# Redesigning a Minibinder Surface Against a HalOD1 Output Domain

The target is a HalOD1 output domain-containing protein from *Halostella*, and the binder is a 91-residue minibinder.

Target sequence: MHSEGPVGVEIAKRIASIEDVDPTDLEPPLYDAIDLDALDAFLRSSHPDETTVEFRYEQYSITVDSAGDVRVDVPYDTASGSQSQKRQTSD

Starting binder sequence: SPPPYNPDVKINIPLAKYLPKKGGKDSEKKIRRLVREGRDAFRSLLKIMSKEQLKKKLKENAEEQRKKEGYPKDDLDFFIKEVSKVIDSIN

Modelled complex:
Amino acid sequence: MHSEGPVGVEIAKRIASIEDVDPTDLEPPLYDAIDLDALDAFLRSSHPDETTVEFRYEQYSITVDSAGDVRVDVPYDTASGSQSQKRQTSD
Amino acid sequence: SPPPYNPDVKINIPLAKYLPKKGGKDSEKKIRRLVREGRDAFRSLLKIMSKEQLKKKLKENAEEQRKKEGYPKDDLDFFIKEVSKVIDSIN
């Protein structure tokens, strides 16, 4: 428990900024995708530098490293694949 | 309350910093130290995935790095054995 805030707060801020909402209004809640306290505890634990964890939340792929840096990406197949679907019962 | 497990979580731990590439004489000691120092980290990850998923992901990560960095196979096998013991011991 030191100078940097919980990783879940940073992730929520990044996604909420993209969606133009308050971080507390994210739907579904970010913790539905991953136990945020467990993730934060892992990243703060004794482990090799440059360790990363990647997980999915909705259309986003989220990568966090042991330095607390957060990257949010939209996987290419999510952005392009859903527009060309021929099957009527999917999605 | 804990959220559900996320089976799509990916973990990358850069083992090359901690394991000798050419089979050093102290390799088992370094591996035991790495695994012991990681117990709290493994406990945190077990809130995100099952024991079997964690073992699988750590084995895959270690095997990938062995192929890239040229670790002795015996060190990889010992690492997997020691990690599995620690993971199985966590309640």
């Amino acid at each position: 428990m030191h100078s940097e805030g919980p990783v879940g707060v940073e992730i929520a801020k990044r996604i909420a900024s993209i969606e133009d909402v308050d971080p507390t209004d994210l739907e579904p809640p970010l913790y539905d995708a991953i136990d945020l306290d467990a993730l934060d505890a892992f990243l703060r634990s004794s482990h090799p530098d440059e360790t990363t964890v990647e997980f999915r939340y909705e259309q986003y792929s989220i990568t966090v490293d042991s330095a607390g840096d957060v990257r949010v990406d939209v996987p290419y197949d999510t952005a392009s694949g859903s527009q060309s679907q021929k099957r009527q019962t999917s999605d | 309350s804990p959220p559900p497990y996320n089976p799509d979580v990916k973990i990358n731990i850069p083992l090359a910093k901690y394991l000798p590439k050419k089979g050093g004489k102290d390799s088992e000691k370094k591996i035991r130290r790495l695994v012991r120092e990681g117990r709290d980290a493994f406990r945190s990850l077990l809130k995100i995935m099952s024991k079997e998923q964690l073992k699988k992901k750590l084995k895959e990560n270690a095997e990938e790095q062995r192929k890239k960095e040229g670790y002795p196979k015996d060190d990889l096998d010992f690492f997997i054995k020691e990690v599995s013991k620690v993971i199985d011991s966590i309640n």

Each structure here is a computed model, and each verdict on binding is likewise a calculation, drawn from how a structure predictor judged the interface; nothing was measured.

The target site has two parts. One is a helix carrying D32, A33, A38, A41, F42 and S45, with I34 and D35 close by. The other is a strand, T52 to R56, reached through an acidic loop containing D49 and E50. In the starting model, the binder's strand pairs with the target's strand: the backbones of binder K10 and N12 hydrogen-bond with those of target E54 and T52. The side chain of binder N6 hydrogen-bonds to the backbone of A33, and binder K17 forms a salt bridge with E50. The binder's first helix lays A41, S44, L45, K47 and I48 along the target helix, with F42 at the center.

Each candidate below alters the current lead, and replaces it only if predicted to bind better.

## D8N/A41L/S44K/I48T

This candidate joined one loop substitution, D8N, to three on the binder's first helix. D8 made only slight contact with target E54. A41 touched F42, S44 touched A41 and F42, and I48 sat against I34, A38 and L39.

According to the structural model, D8N/A41L/S44K/I48T greatly decreases binding to the target. No reliable placement of the binder was predicted, so there are no new contacts to read. One possible reason is that S44K and I48T brought charge and polarity to a largely nonpolar surface, but the four changes cannot be separated.

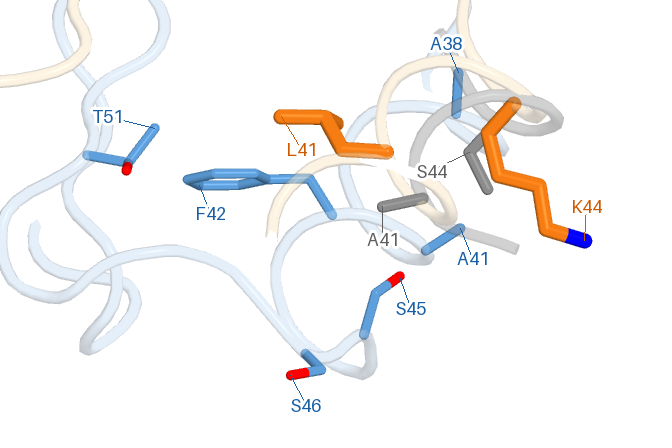
S44K and A41L near target residues A38, A41, F42, S45, S46 and T51, with the old side chains gray, the new ones orange and the target's residues blue. Only one of the repeated predictions is pictured each time, with dashes for its possible hydrogen bonds; the text goes by what most predictions agree on, which may be fewer bonds.

## K10H

K10 lies on the binder's strand, where its backbone hydrogen-bonds with that of target E54. The substitution swapped a long, charged side chain for a shorter aromatic ring.

The thing to know about K10H is that it is predicted to weaken the interaction with the target. Yet the backbone pairing survived, and binder D8 and Y18 gained contacts with target R56 and H47. The contacts therefore do not explain the loss.

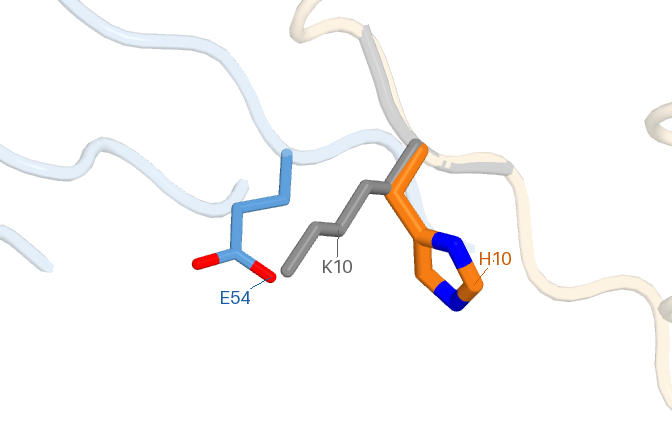
K10H beside target residue E54.

## L45A

L45, on the binder's first helix, rested against the ring of target F42. Alanine is also nonpolar but much smaller.

Summary for L45A: a predicted setback. A45 still reached F42, but the neighboring binder residue I48 lost A38 and L39. The likely reason is that alanine offers less nonpolar surface to cover the ring.

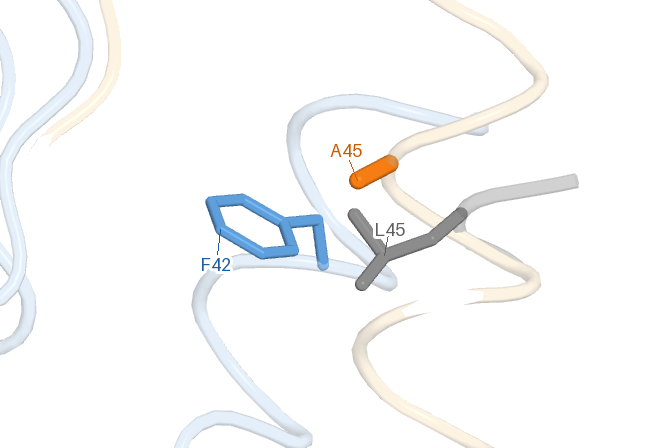
L45A beside target residue F42.

## A41P

A41, one helical turn before L45, also touched target F42. Proline is larger and still nonpolar, although inside a helix it usually disturbs the backbone.

The complex formed by the target and the binder bearing A41P is likely tighter than with the starting design, so this candidate became the current lead. P41 touched both F42 and S45. Elsewhere, binder I13 reached F42 and K17 formed a salt bridge with D49. Proline's larger nonpolar surface probably covers F42 better.

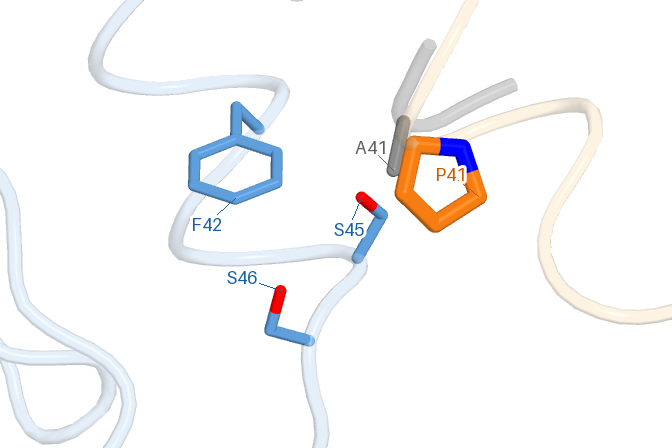
A41P near target residues F42, S45 and S46.

## K47A

K47, on the binder's first helix, lay against target A38. Alanine removes both the charge and most of the side chain's length.

The K47A variant was set against the current lead, and its predicted binding to the target was found to be far inferior. A47 only grazed D35 and A38. Contacts from binder I13 to F42 and P14 to T51 disappeared, as did the K17 salt bridge with D49. A plausible reason is that alanine is too short to replace lysine's reach over A38.

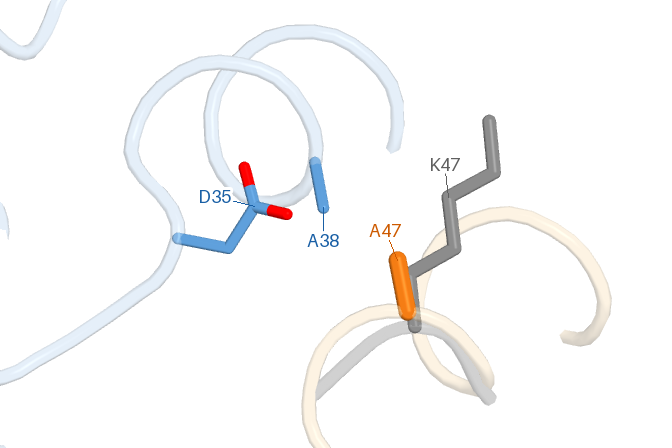
K47A near target residues D35 and A38.

## D8Y/L34N/S44L/K57R

Two of these substitutions were at the interface: D8Y in the loop that grazed target E54, and S44L on the helix face touching A41 and F42. The other two, L34N and K57R, were at helical positions with no steady target contact.

According to the structural model, D8Y/L34N/S44L/K57R increases binding to the target, and the candidate became the current lead. Y8 now met R56, while L44 kept A41 and F42. Binder I11 gained V53. I48 exchanged A38 and L39 for D35, and P41 lost S45. The extra nonpolar surface of L44 may have helped, but the gain belongs to the group; no single substitution can claim it.

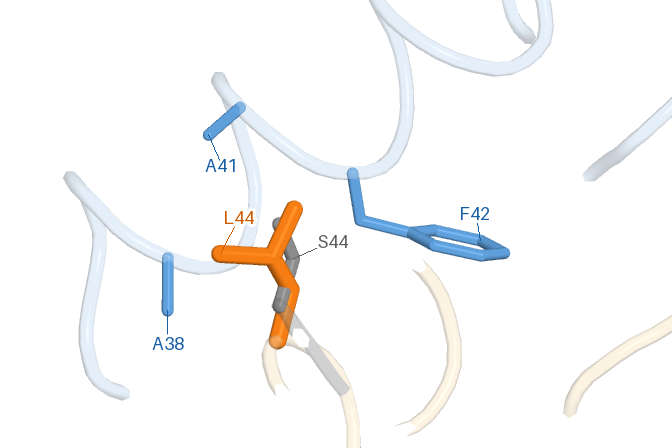
S44L near target residues A38, A41 and F42.

## V9A/P41N/L44S/D75L

V9, in the loop before the binder's strand, made light contact with I34, V53, E54 and F55. P41 touched F42, and L44 touched A41 and F42. D75, on the third helix, had no steady contact.

The thing to know about V9A/P41N/L44S/D75L is that it is predicted to weaken the interaction with the target. N41 kept F42 and gained a hydrogen bond to S45, and binder N12 gained one to T52. S44, however, lost A41, and A9 kept only slight contact with E54 and F55. These new polar contacts may not repay the nonpolar surface given up, though the contributions remain mixed.

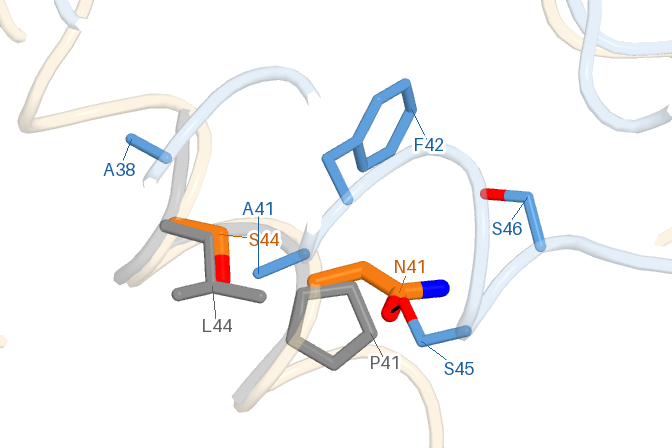
L44S and P41N near target residues A38, A41, F42, S45 and S46.

## L45M

This substitution returned to L45, the helix residue resting on target F42. Methionine is nonpolar too, but longer and more flexible.

Summary for L45M: a setback, by prediction. M45 still touched F42, while binder I48 regained A38 and L39 and gave up D35. Nothing in these contacts accounts for the weaker result.

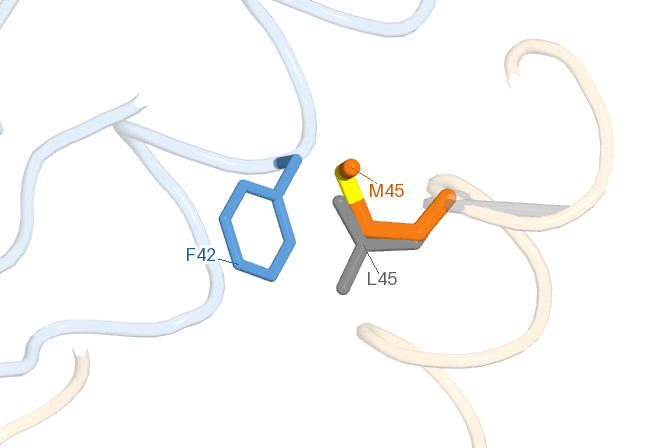
L45M beside target residue F42.

## P3K/P14V/L44G/L45Y

P3, near the start of the binder, grazed target D35. P14 sat in the loop against D49, E50 and T51. On the helix, L44 covered A41 and F42, and L45 covered F42.

The complex formed by the target and the binder bearing P3K/P14V/L44G/L45Y is likely much looser than with the current lead. The model could not settle on a placement. Glycine has no side chain with which to cover A41 and F42, which may have contributed, but the four effects are inseparable.

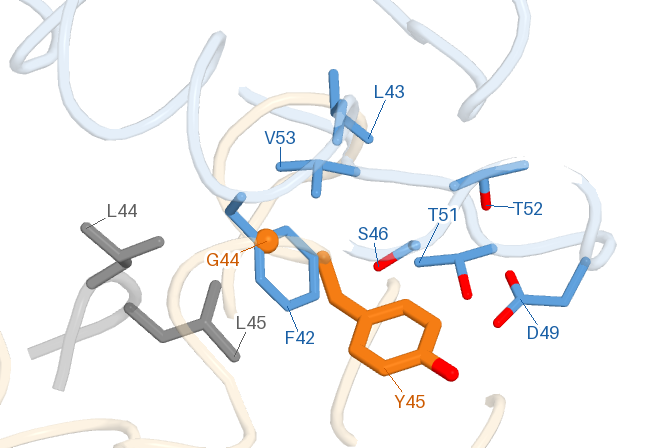
L45Y and L44G near target residues F42, L43, S46, D49, T51, T52 and V53, with the variant laid onto the earlier design's pose.

## K10R/P14K/K47G/I48L

K10 paired with E54 through its backbone and also touched it with its side chain. P14 met D49, E50 and T51, K47 covered A38, and I48 met I34 and D35.

The K10R/P14K/K47G/I48L variant was set against the current lead, and its predicted binding to the target was far inferior. R10 kept the backbone pairing, K14 kept D49 and E50, and L48 met I34, A38 and L39. G47 merely brushed D35 and A38. Binder I11, I13 and K17 lost V53, F42 and D49 respectively. Losing the side chain at position 47 is a likely contributor, in keeping with K47A.

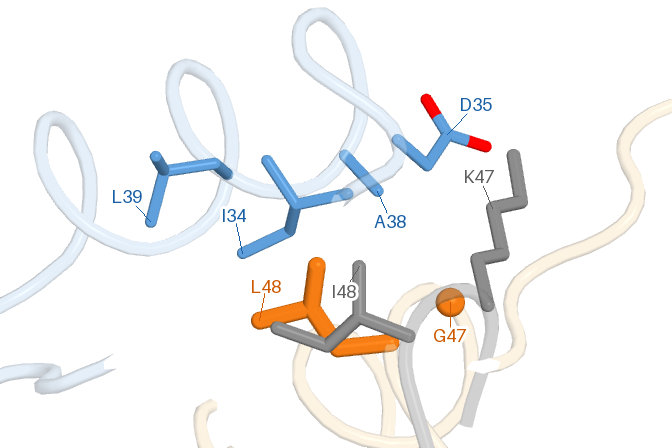
I48L and K47G near target residues I34, D35, A38 and L39.

## I48L

Here I48L was tried alone. I48 sat at the end of the helical contact surface, against target I34 and D35.

According to the structural model, I48L leaves binding to the target essentially unaffected, so the current lead stayed. L48 kept both contacts and added L39, while binder I11 lost V53. The two side chains are similar in size and equally nonpolar, which probably explains the tolerance.

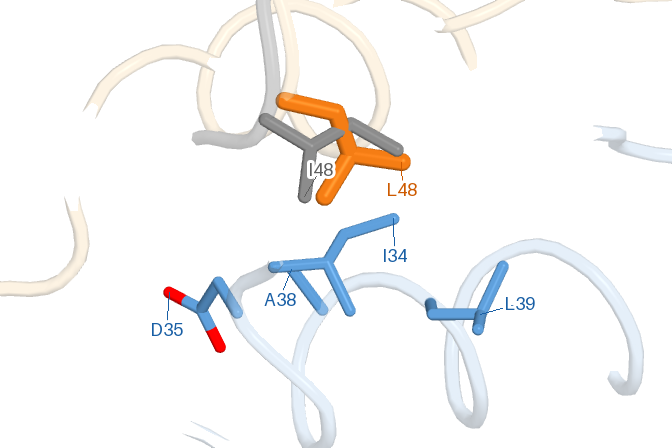
I48L near target residues I34, D35, A38 and L39.

## I48Y

The same position, touching target I34 and D35, next received a larger aromatic side chain with a polar hydroxyl group.

The thing to know about I48Y is that it is predicted to weaken the interaction with the target severely. No dependable pose emerged. Tyrosine is probably too bulky for a spot that accepts isoleucine or leucine.

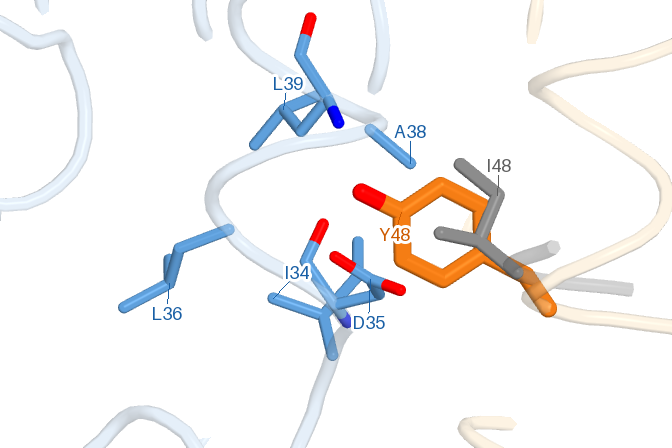
I48Y near target residues I34, D35, L36, A38 and L39, with the variant laid onto the earlier design's pose.

## Y8D/V9A/I11V/R57K

Y8 touched target R56, V9 lightly contacted I34, V53, E54 and F55, and I11 on the strand met V53. R57 had no steady contact.

Summary for Y8D/V9A/I11V/R57K: a neutral change, as predicted. D8 still met R56, A9 kept slight contact with E54 and F55, and V11 turned up against F42 instead of V53. Aspartate's negative charge suits R56, which may offset the loss of tyrosine's ring.

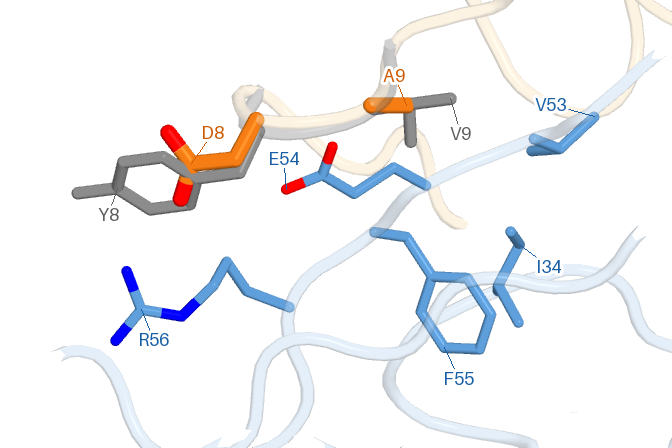
Y8D and V9A near target residues I34, V53, E54, F55 and R56.

## Y8E

Y8 was tested alone with the longer acid, glutamate, again facing target R56.

The complex formed by the target and the binder bearing Y8E is likely about as tight as with the current lead. E8 kept its contact with R56 and added a salt bridge, while binder I48 moved from D35 to A38 and L39. Opposite charge seems able to stand in for the aromatic ring here.

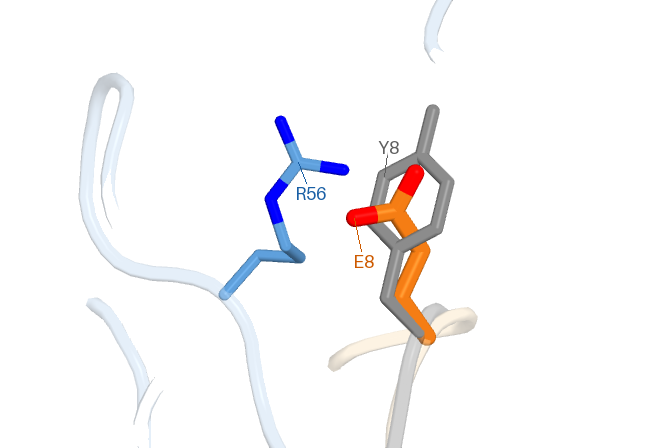
Y8E beside target residue R56.

## K10Q

K10 offered target E54 both a backbone pairing and a side-chain contact. Glutamine is polar but uncharged.

The K10Q variant was set against the current lead, and its predicted binding to the target was nearly indistinguishable. The side-chain contact went and the backbone pairing stayed. That pairing may be what matters most, although K10H kept it too and fared worse, so it cannot be the whole story.

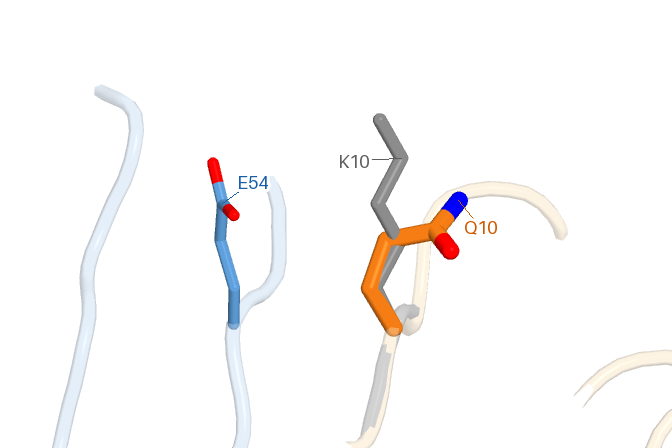
K10Q beside target residue E54.

## V9I/I13E/L44A/K47A

V9 made its light contacts around the target strand, and I13, in the loop after the binder's strand, touched F42. L44 covered A41 and F42, and K47 covered A38.

According to the structural model, V9I/I13E/L44A/K47A greatly decreases binding to the target. The binder could not be placed with confidence. K47A had already been costly alone, so it may account for much of this loss; the other three remain untested individually.

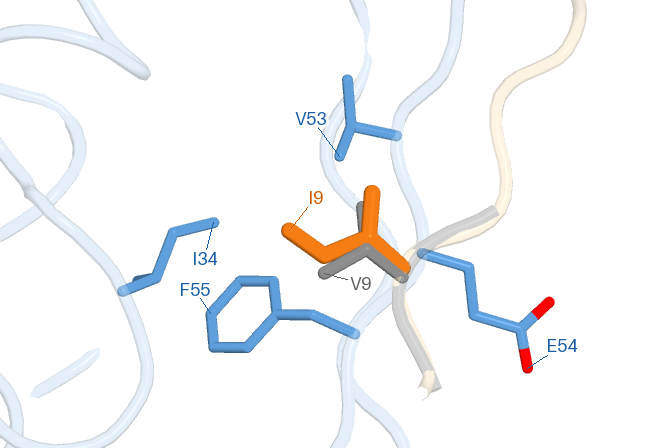
V9I near target residues I34, V53, E54 and F55.

## K10L/N12M/K47R/I48L

K10 and N12 supplied the backbone pairing to target E54 and T52. K47 covered A38, and I48 met I34 and D35.

The thing to know about K10L/N12M/K47R/I48L is that it is predicted to weaken the interaction with the target greatly. The binder settled in a different pose, where L10 and M12 had no steady contact. R47 instead touched T24, L26 and P29, formed a salt bridge with E27, and hydrogen-bonded to the backbone of L26; its own backbone paired with L30. L48 met G8, V9 and L36. I48L was neutral alone, but the contacts do not show which other change moved the binder.

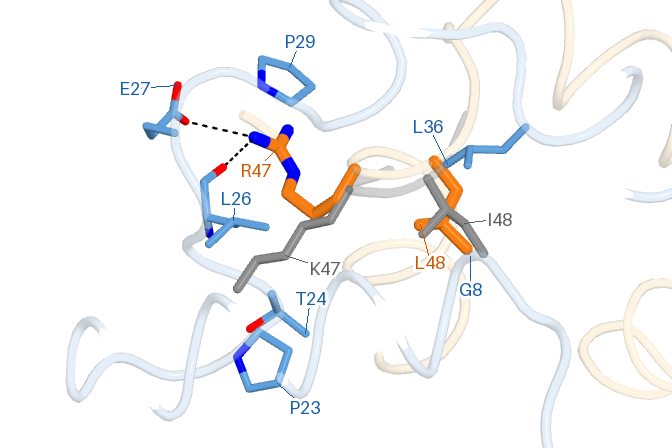
K47R and I48L near target residues G8, P23, T24, L26, E27, P29 and L36, with the old binder laid onto the new pose.

## L45I

L45, still resting on target F42, was replaced by a side chain of the same size but different branching.

Summary for L45I: a predicted setback. I45 kept F42, binder P41 gained S45, and I48 gained A38 and L39. In exchange, I13 lost F42 and I48 lost D35. Since size and polarity barely changed, side-chain shape may matter here.

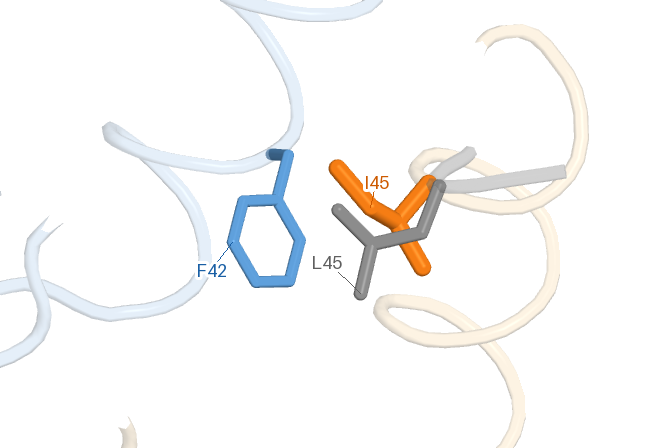
L45I beside target residue F42.

## L45K

The last substitution put a long, positively charged side chain at L45, facing the ring of target F42.

The complex formed by the target and the binder bearing L45K is likely far looser than with the current lead. No trustworthy pose was obtained. A charged group is probably a poor replacement for leucine against a nonpolar ring.

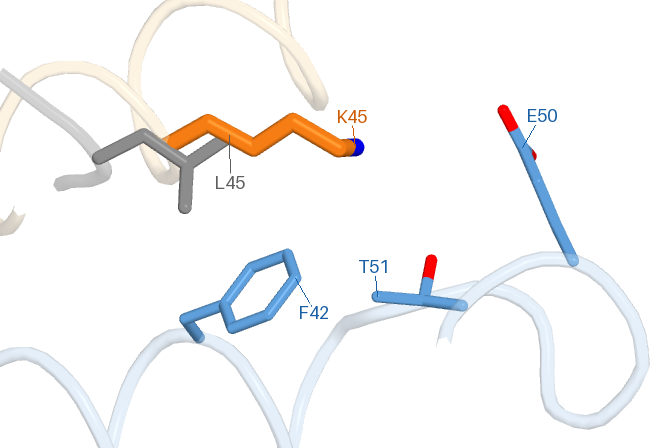
L45K near target residues F42, E50 and T51.

## The final design

The best design overall was the one carrying A41P together with D8Y/L34N/S44L/K57R. It is predicted to bind far better than the starting design.

Final binder sequence: SPPPYNPYVKINIPLAKYLPKKGGKDSEKKIRRNVREGRDPFRLLLKIMSKEQLKKRLKENAEEQRKKEGYPKDDLDFFIKEVSKVIDSIN

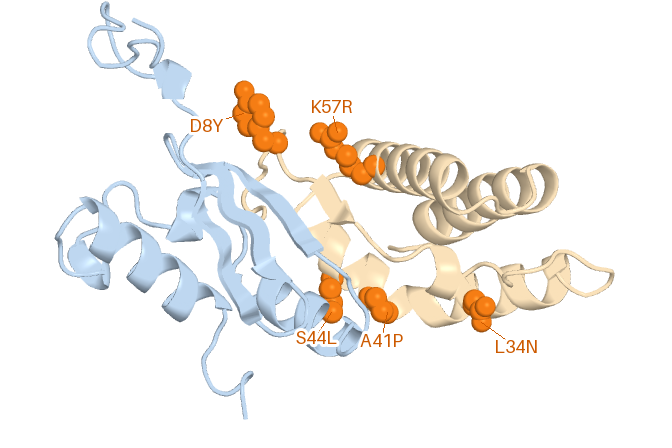
The whole final complex, with the target pale blue, the binder pale orange and the side chains that differ from the start shown as orange spheres.

## What this target wants from a binder

The predictions favor a nonpolar helix face over target F42. Position 45 is the most thoroughly tested: leucine outperformed alanine, methionine and isoleucine, and lysine did far worse. Proline at 41 helped on its own, though a proline within a helix deserves a check on folding. Leucine at 44 belongs to a successful group, and groups that replaced it did worse, but its own share was never isolated.

Position 47 wants a long side chain over A38. Alanine was very costly alone, and glycine appeared in another poor candidate. Position 48 accepts isoleucine or leucine but not tyrosine.

On the strand side, the predictions favor keeping the backbone pairing of positions 10 and 12 with E54 and T52. Position 10 tolerates glutamine but not histidine, for reasons the contacts leave open. Position 8, facing R56, takes tyrosine or glutamate about equally, and aspartate was tolerated within a group. K17, near the acidic loop, suits D49 by charge, though it was never varied.

The main things to avoid are charge against F42, shortened side chains at 45 and 47, and excess bulk at 48.